# Fitting a minibinder to a DUF4180 protein

This site on a DUF4180 domain-containing protein from Actinomycetes poses a mixed chemical problem. Its helices expose oily side chains beside charged and polar ones, so a binder must cover the former without stranding the latter away from water. All structures and binding effects described here are computed, not measured.

Target sequence: MRTETRQGVPLLIVDDDGGALSTPEDAIALIGETYGSDVETIVVPVGRLDAEFLHLRSGIAGEFVQKLVSYGKRLVILGDVTGPVAESSALQAFVAESNRGDHLWFTADLDALDARLRGSGTATEPGADGGVEPTPGPAR

Starting binder, 67 residues: PFKFLKLLSDESLEKLIKLGGSYEYLIKLGFDPKTASKLVEIISKFPPKTKPFLVRIRILEWFDKNQ

The two are predicted to dock like this:
């Protein structure tokens, strides 16, 4: 995994290759990789998630996201989820509700992530204020 | 579908979380009695300062599991 700054925002980006991520312990490990840094956004490729992660009834996503959000981290799930979303109204609602806020973003690729980071008010654009309080985002 | 999530603004859900759920408030928001009862059961299990986003996830998980 690597640290990278995009649109003025420091990110921890998980590599495409590696073992499945699913548990609260996996979330704690990712949080630990940000220790002593200003990284608050963690980017996880969808292919690195456990196969049951996007099945909301499994509870896997809820536990993983709860750990990250409780430690003040934003999660970005990077990749194409149109297939799973087409097959599950619960997942469709989860993706839509997540993307309305600033705790969890689903972005198809890095270009979409960059566009979202510019729109969050933390980018270098003239409309971005250094003291921005995102309405759907955390106030911490 | 999950249109009931549109009735739960962050402000309303934050208030409900502080109260440990409120059947009467949920009825006033426009929920039917059966749904309101289930939402009280879900919401009452969370500490008063739980972020609304996390509670919404659990509501979605519960409905996906129990439909």
């Amino acid at each position: 995994m690597r640290t990278e700054t995009r649109q003025g925002v420091p990110l921890l980006i998980v590599d495409d290759d590696g073992g499945a991520l699913s548990t609260p312990e996996d979330a704690i490990a990712l949080i630990g990789e940000t220790y002593g840094s200003d990284v608050e956004t963690i980017v996880v490729p969808v292919g690195r998630l456990d196969a049951e992660f996007l099945h909301l009834r499994s509870g896997i996503a809820g536990e993983f996201v709860q750990k990250l959000v409780s430690y003040g981290k934003r999660l970005v799930i990077l990749g194409d989820v149109t297939g799973p979303v087409a097959e599950s109204s619960a997942l469709q609602a989860f993706v839509a509700e997540s993307n309305r806020g600033d705790h969890l973003w689903f972005t198809a690729d890095l270009d979409a992530l960059d566009a979202r980071l510019r729109g969050s008010g933390t980018a270098t654009e003239p409309g971005a204020d250094g003291g921005v309080e995102p309405t759907p985002g955390p106030a911490r | 579908p999950f249109k009931f999530l549109k009735l739960l603004s962050d402000e309303s859900l934050e208030k409900l979380i502080k109260l440990g759920g409120s059947y009467e408030y949920l009825i006033k928001l426009g929920f039917d009695p059966k749904t309101a009862s289930k939402l009280v059961e879900i919401i009452s299990k969370f500490p008063p300062k739980t972020k609304p986003f996390l509670v919404r996830i659990r509501i979605l998980e519960w409905f996906d599991k129990n439909q």

The binder's fifth helix supplies most of the interface: F53, L54, I57 and L60 cover target V65, V69 and F94, while R58 and D64 form salt bridges with target E63 and R57. Its first helix lies near target A93 and E97. Each trial mutates the current lead, the best binder so far.

## Where both helices meet the target

What do L5H/R56A/L60A, spread across both helices, do to the starting design?

Result: They give a better predicted binder, which becomes the current lead. H5 trades leucine's packing on target E97 for contact with target A93 and a hydrogen bond to Q92. A56 loses a faint contact, A60 keeps target F94, and binder L8 settles against target A93 and E97. No single mutation can take the credit.

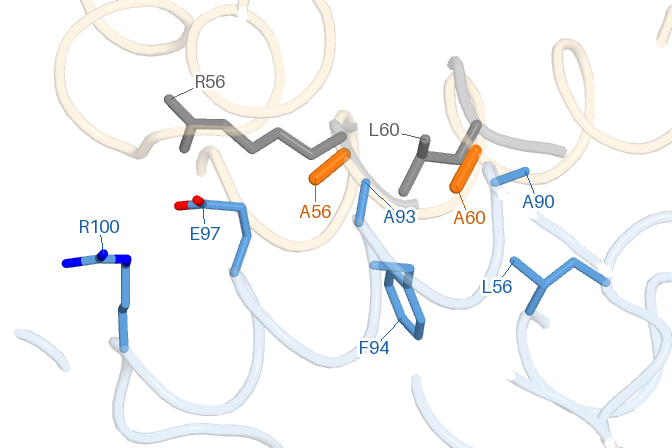
L60A and R56A near target A93, F94 and E97, with old side chains gray, new ones orange and target residues blue. These views use one predicted model apiece and draw its polar contacts as dashes; the text follows the consensus of the predictions, so the two can differ.

How does the first helix take K3S/L8P?

Result: The pair is expected to hurt badly. Position 3 has no steady contact either way, but P8 only grazes target E97, where leucine covered both A93 and E97. The binder shifts, perhaps because proline disrupts the helix.

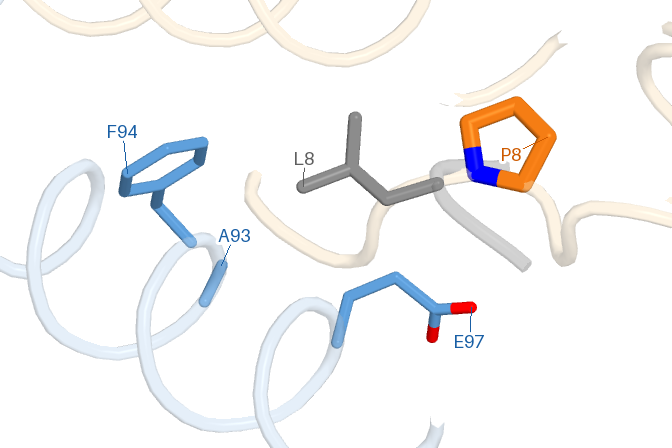
L8P beside target A93, F94 and E97.

What about L7I/F53I, an isoleucine in each helix?

Result: This is predicted to stabilize the complex, and both mutations are kept. Position 7 stays off the interface. I53 gives up target V65 but retains V69, F94, S98, H103 and L104, while binder K51, A56 and I57 gain contacts. The smaller side chain may let the helix sit closer.

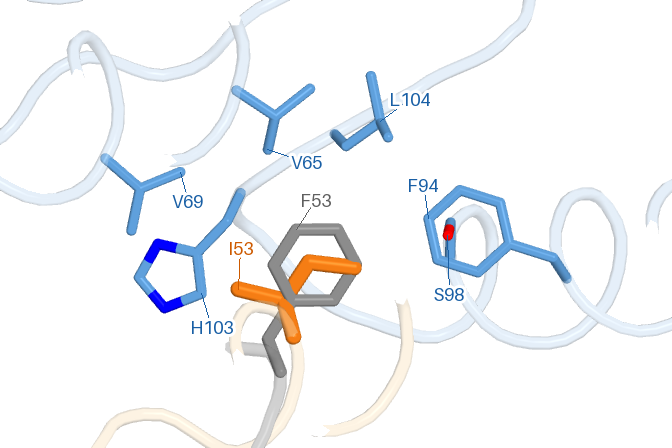
F53I among target V65, V69, F94 and H103.

What follows from L8H/E61I/K65A?

Result: The variant is a far poorer predicted binder and cannot be placed reliably. In the current lead, L8 covers target A93, F94 and E97, while E61 and K65 rest on target L56 and R57. Disturbing any of these could be responsible.

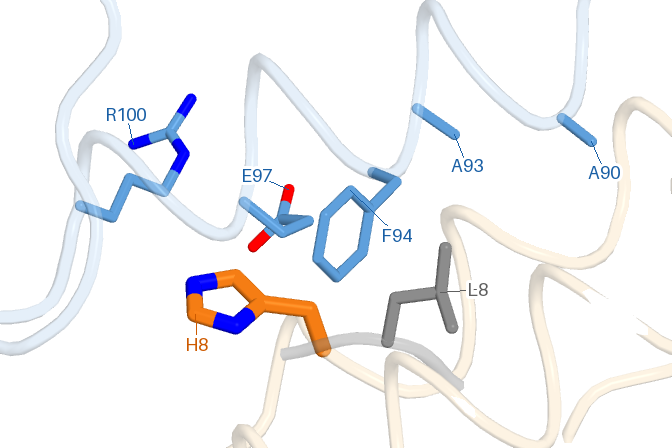
L8H, laid onto the earlier pose, near target A93, F94 and E97.

## Along the fifth helix and its flanks

How does S9R/R58L/A60L, in a loop and the fifth helix, fare?

Result: It is predicted to destabilize the complex severely, leaving no dependable binding arrangement. S9 only brushes target E97, and A60 sits on target F94. R58L is a plausible culprit, since leucine cannot reproduce arginine's salt bridge to target E63 or hydrogen bond to Q66.

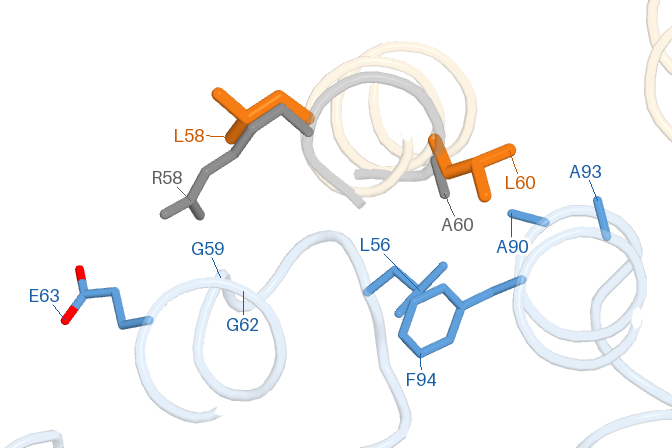
R58L and A60L near target G62, E63 and F94.

What happens when I53L/A56I reshapes the hydrophobic face?

Result: Predicted binding is much poorer. L53 loses target V69 and L104, and position 56 moves from target F94 to E97. Binder L8 and A60 also lose target F94, suggesting that shape matters as well as oiliness.

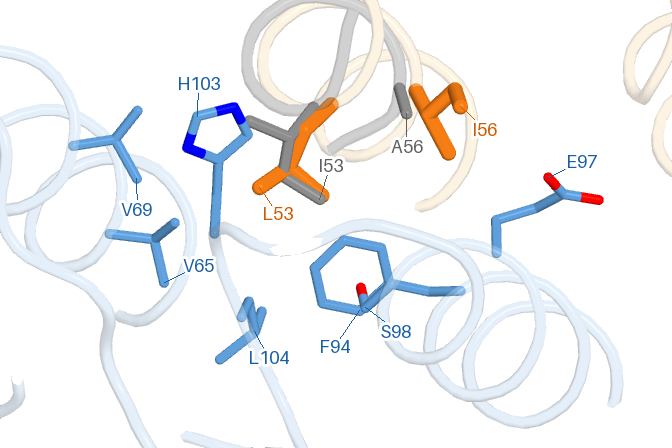
I53L and A56I among target V69, F94, E97 and L104.

What does F4Y/E61R do?

Result: It is expected to hurt greatly, and its placement is uncertain. F4 only skims target S89 and A93, whereas E61 lies against target L56. The charge reversal may be the problem, though it is not tested alone.

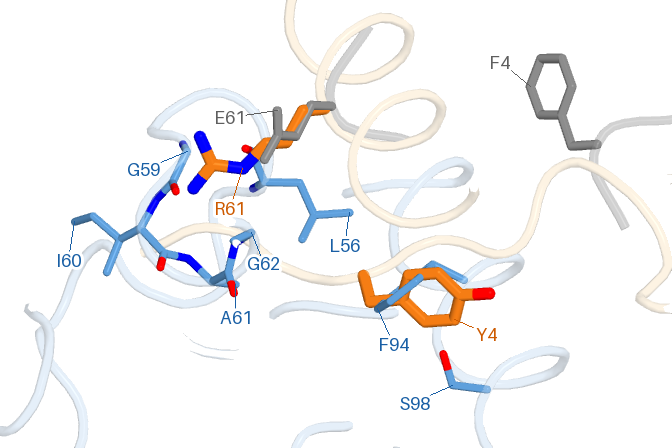
E61R and F4Y, laid onto the earlier pose, with target L56, G62 and F94.

And P1S/F4Y/A60L?

Result: This is a poorer predicted binder. S1 gains a glancing contact with target S89, and Y4 loses its own. L60 reaches target A90 and A93 as well as F94, but binder L8 loses target A93 and F94, and H5 loses its hydrogen bond to target E97. Leucine may crowd out the first helix.

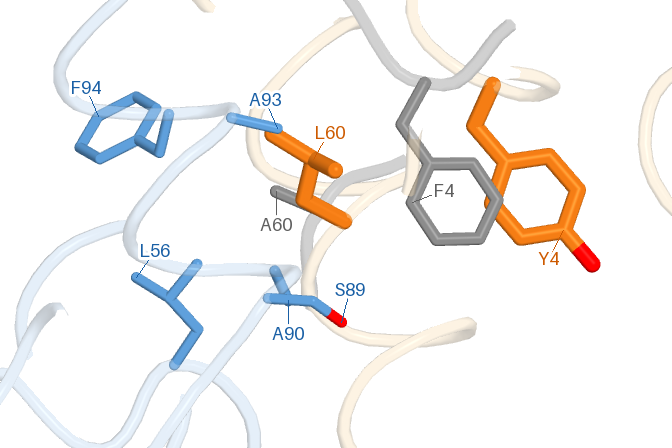
A60L and F4Y near target S89, A90, A93 and F94.

What comes of the smaller side chains in F4H/L54V/I57V?

Result: Predicted binding is essentially unchanged, so the current lead stays. H4 remains peripheral, and V54 keeps target Q66 and V69. V57 releases target A61 and V65 but holds G62 and F94, which appears sufficient.

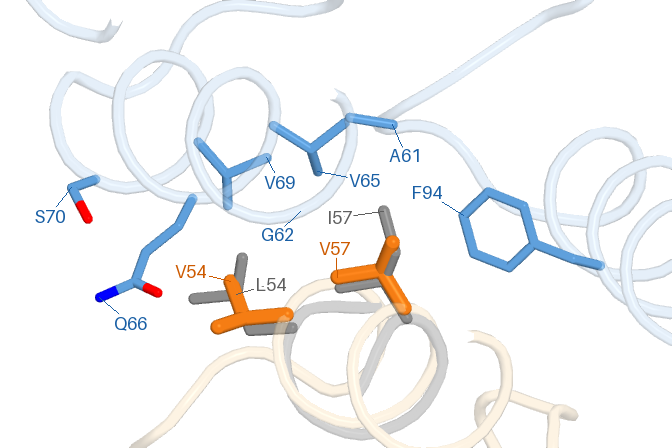
I57V and L54V facing target G62, V65, Q66 and V69.

## The polar rim

How does H5S/A56M/D64P affect the two helices' fit?

Result: It is predicted to be strongly destabilizing, with no trustworthy pose. The mutations replace H5 and A56, which touch target A93 and F94, and remove D64's salt bridge to target R57 and hydrogen bonds to target S88 and the L56 and R57 backbone. Proline may also distort the helix.

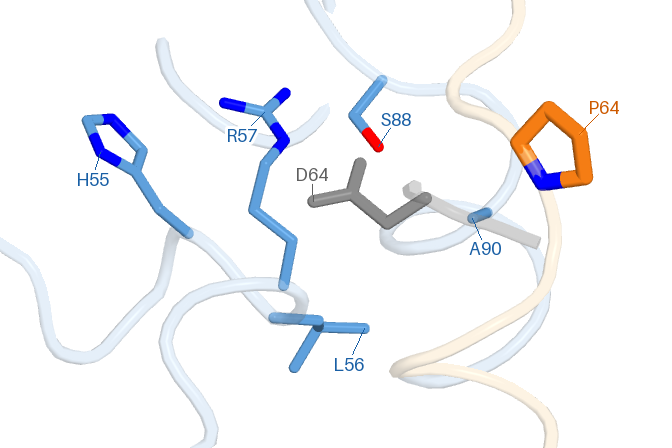
D64P, laid onto the earlier pose, beside target L56, R57 and S88.

What about H5K/K51P, in the first helix and a loop?

Result: The pair is expected to hurt. K5 lies against target E97 but, despite the complementary charge, lacks histidine's hydrogen bond. Position 51 switches from target H103 to V69, and binder D64 loses its bond to the target L56 backbone.

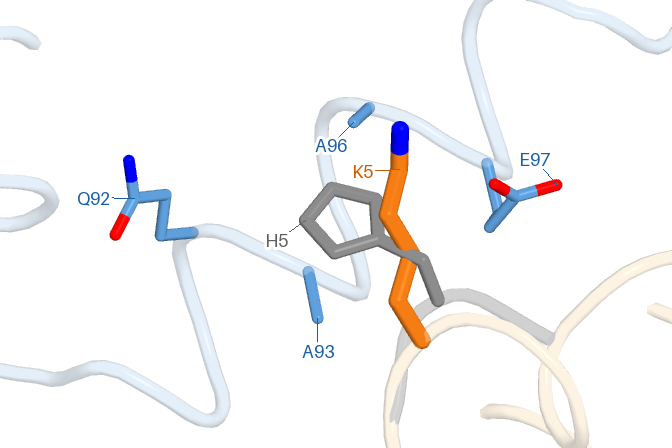
H5K near target Q92, A93 and E97.

Where does L8H/S9Y/E61V lead?

Result: To a much poorer predicted binder with no clear placement. L8's packing around target F94, S9's light touch on target E97 and E61's contact with target L56 are all at stake. Polar histidine may suit position 8 badly, but other mutations always accompany it.

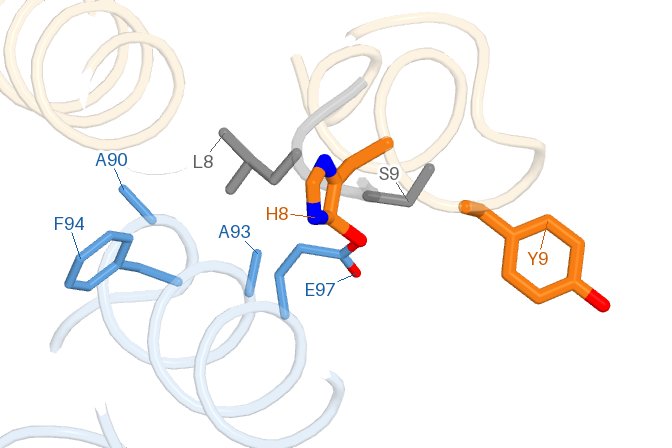
L8H and S9Y beside target A93, F94 and E97.

How do the branched side chains of H5T/E61V fare?

Result: They are predicted to destabilize the complex sharply. T5 touches target E97 without histidine's hydrogen bond, and V61 still meets target L56. Binder R58, however, loses target G62, E63 and Q66, so some of the cost may be indirect.

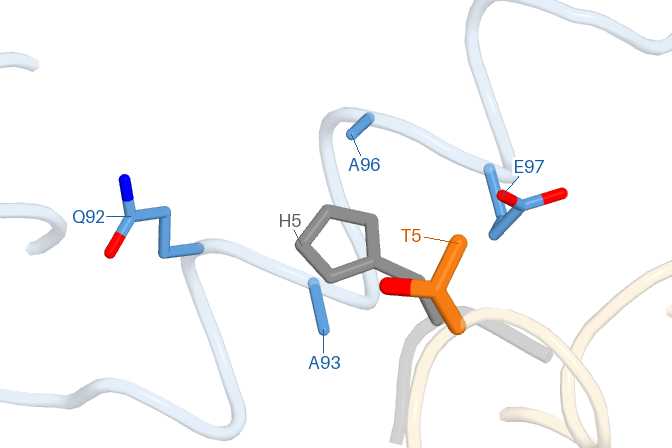
H5T near target Q92, A93 and E97.

What if K51A/R58W removes two positive charges?

Result: This is expected to hurt severely. A51 lets go of target H103, and W58 keeps none of arginine's contacts with target G62, E63 and Q66. Binder D10 also ends up near the like-charged target E97. Aromatic bulk seems no substitute for polar pairing.

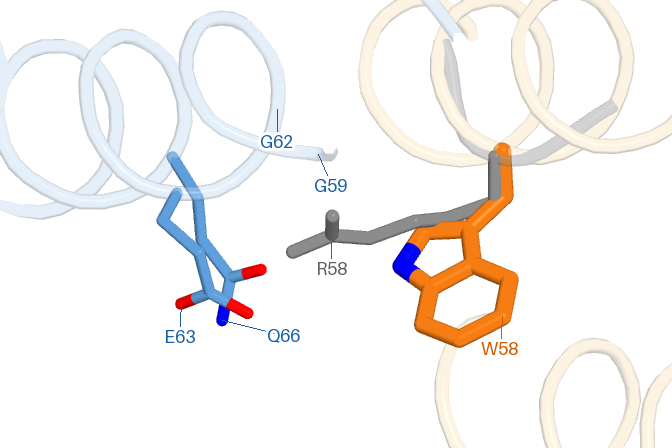
R58W beside target G62, E63 and Q66.

## The patch around target V65 and F94

What does H5E/K51R/I53F do?

Result: It makes a far poorer predicted binder. E5 keeps target A93 but loses the hydrogen bond to E97, which it may repel. R51 moves from target H103 to V69, bonding to its backbone. F53 regains target V65, yet binder L8 and A56 lose target F94.

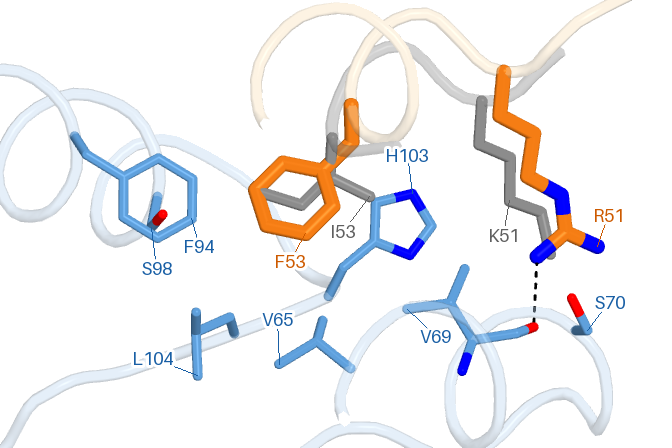
I53F and K51R among target V65, V69, F94 and H103.

What about the neighboring mutations A56R/I57V?

Result: They are expected to help, and the variant becomes the current lead. R56 keeps target F94 and extends to E97 and S98, while V57 again sheds target A61 and V65. Since I57V appeared in a neutral trial, arginine's reach is a tempting explanation, but neither mutation is isolated.

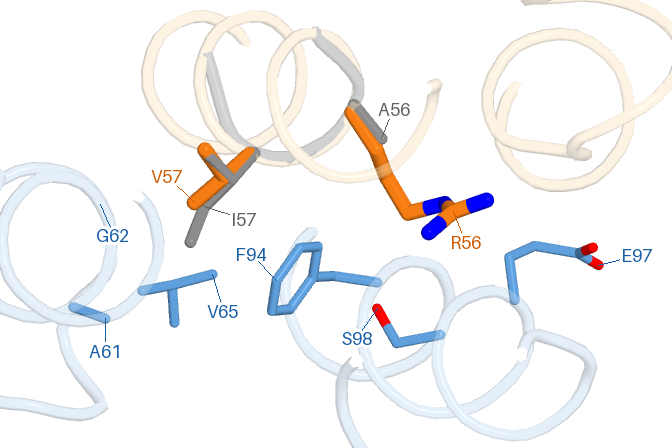
I57V and A56R near target G62, F94, E97 and S98.

How does F2I/V57L compare?

Result: It is predicted to destabilize the complex. Position 2 has no steady contact before or after. L57 adds target V65 to G62 and F94, while binder H5 loses a hydrogen bond to target Q92. These mixed changes do not clearly explain the outcome.

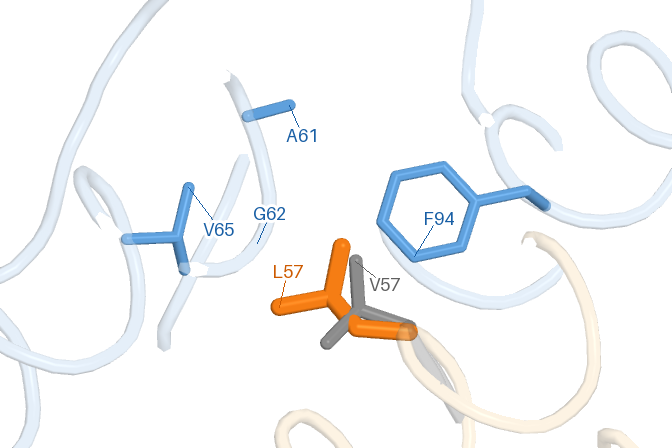
V57L facing target G62, V65 and F94.

## The whole interface

The best design is the A56R/I57V variant, a far better predicted binder than the start. With its original R56 restored, it carries L5H/L7I/F53I/I57V/L60A.

Final sequence: PFKFHKILSDESLEKLIKLGGSYEYLIKLGFDPKTASKLVEIISKFPPKTKPILVRVRIAEWFDKNQ

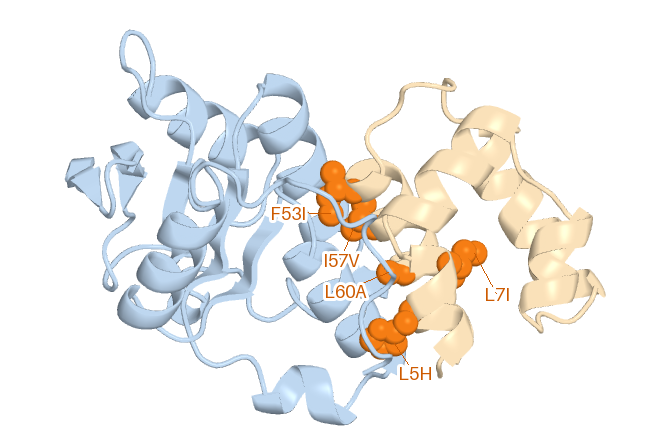
The final complex, with the target pale blue, the binder pale orange and side chains that differ from the start as orange spheres.

The predictions favor a compact hydrophobic center on the binder: I53 among target V69, F94, H103 and L104, leucine or valine at 54, and modest V57 and A60 against target F94. Binder R56 stretches toward target E97, and L8 covers target A93 and E97.

Around that center they favor specific polar partners. Binder H5 hydrogen-bonds to target Q92 and E97, binder R58 pairs with target E63 and Q66, and binder D64 bonds to target S88 and the R57 backbone. Binder K51 and E61, resting on target H103 and L56, also seem worth keeping.

Because mutations come in groups, the warnings are inferences. The predictions disfavor proline in the contacting helices, hydrophobic replacements at binder positions 58 and 61, and extra bulk at 53 or 60, which can gain a local contact while neighbors lose theirs.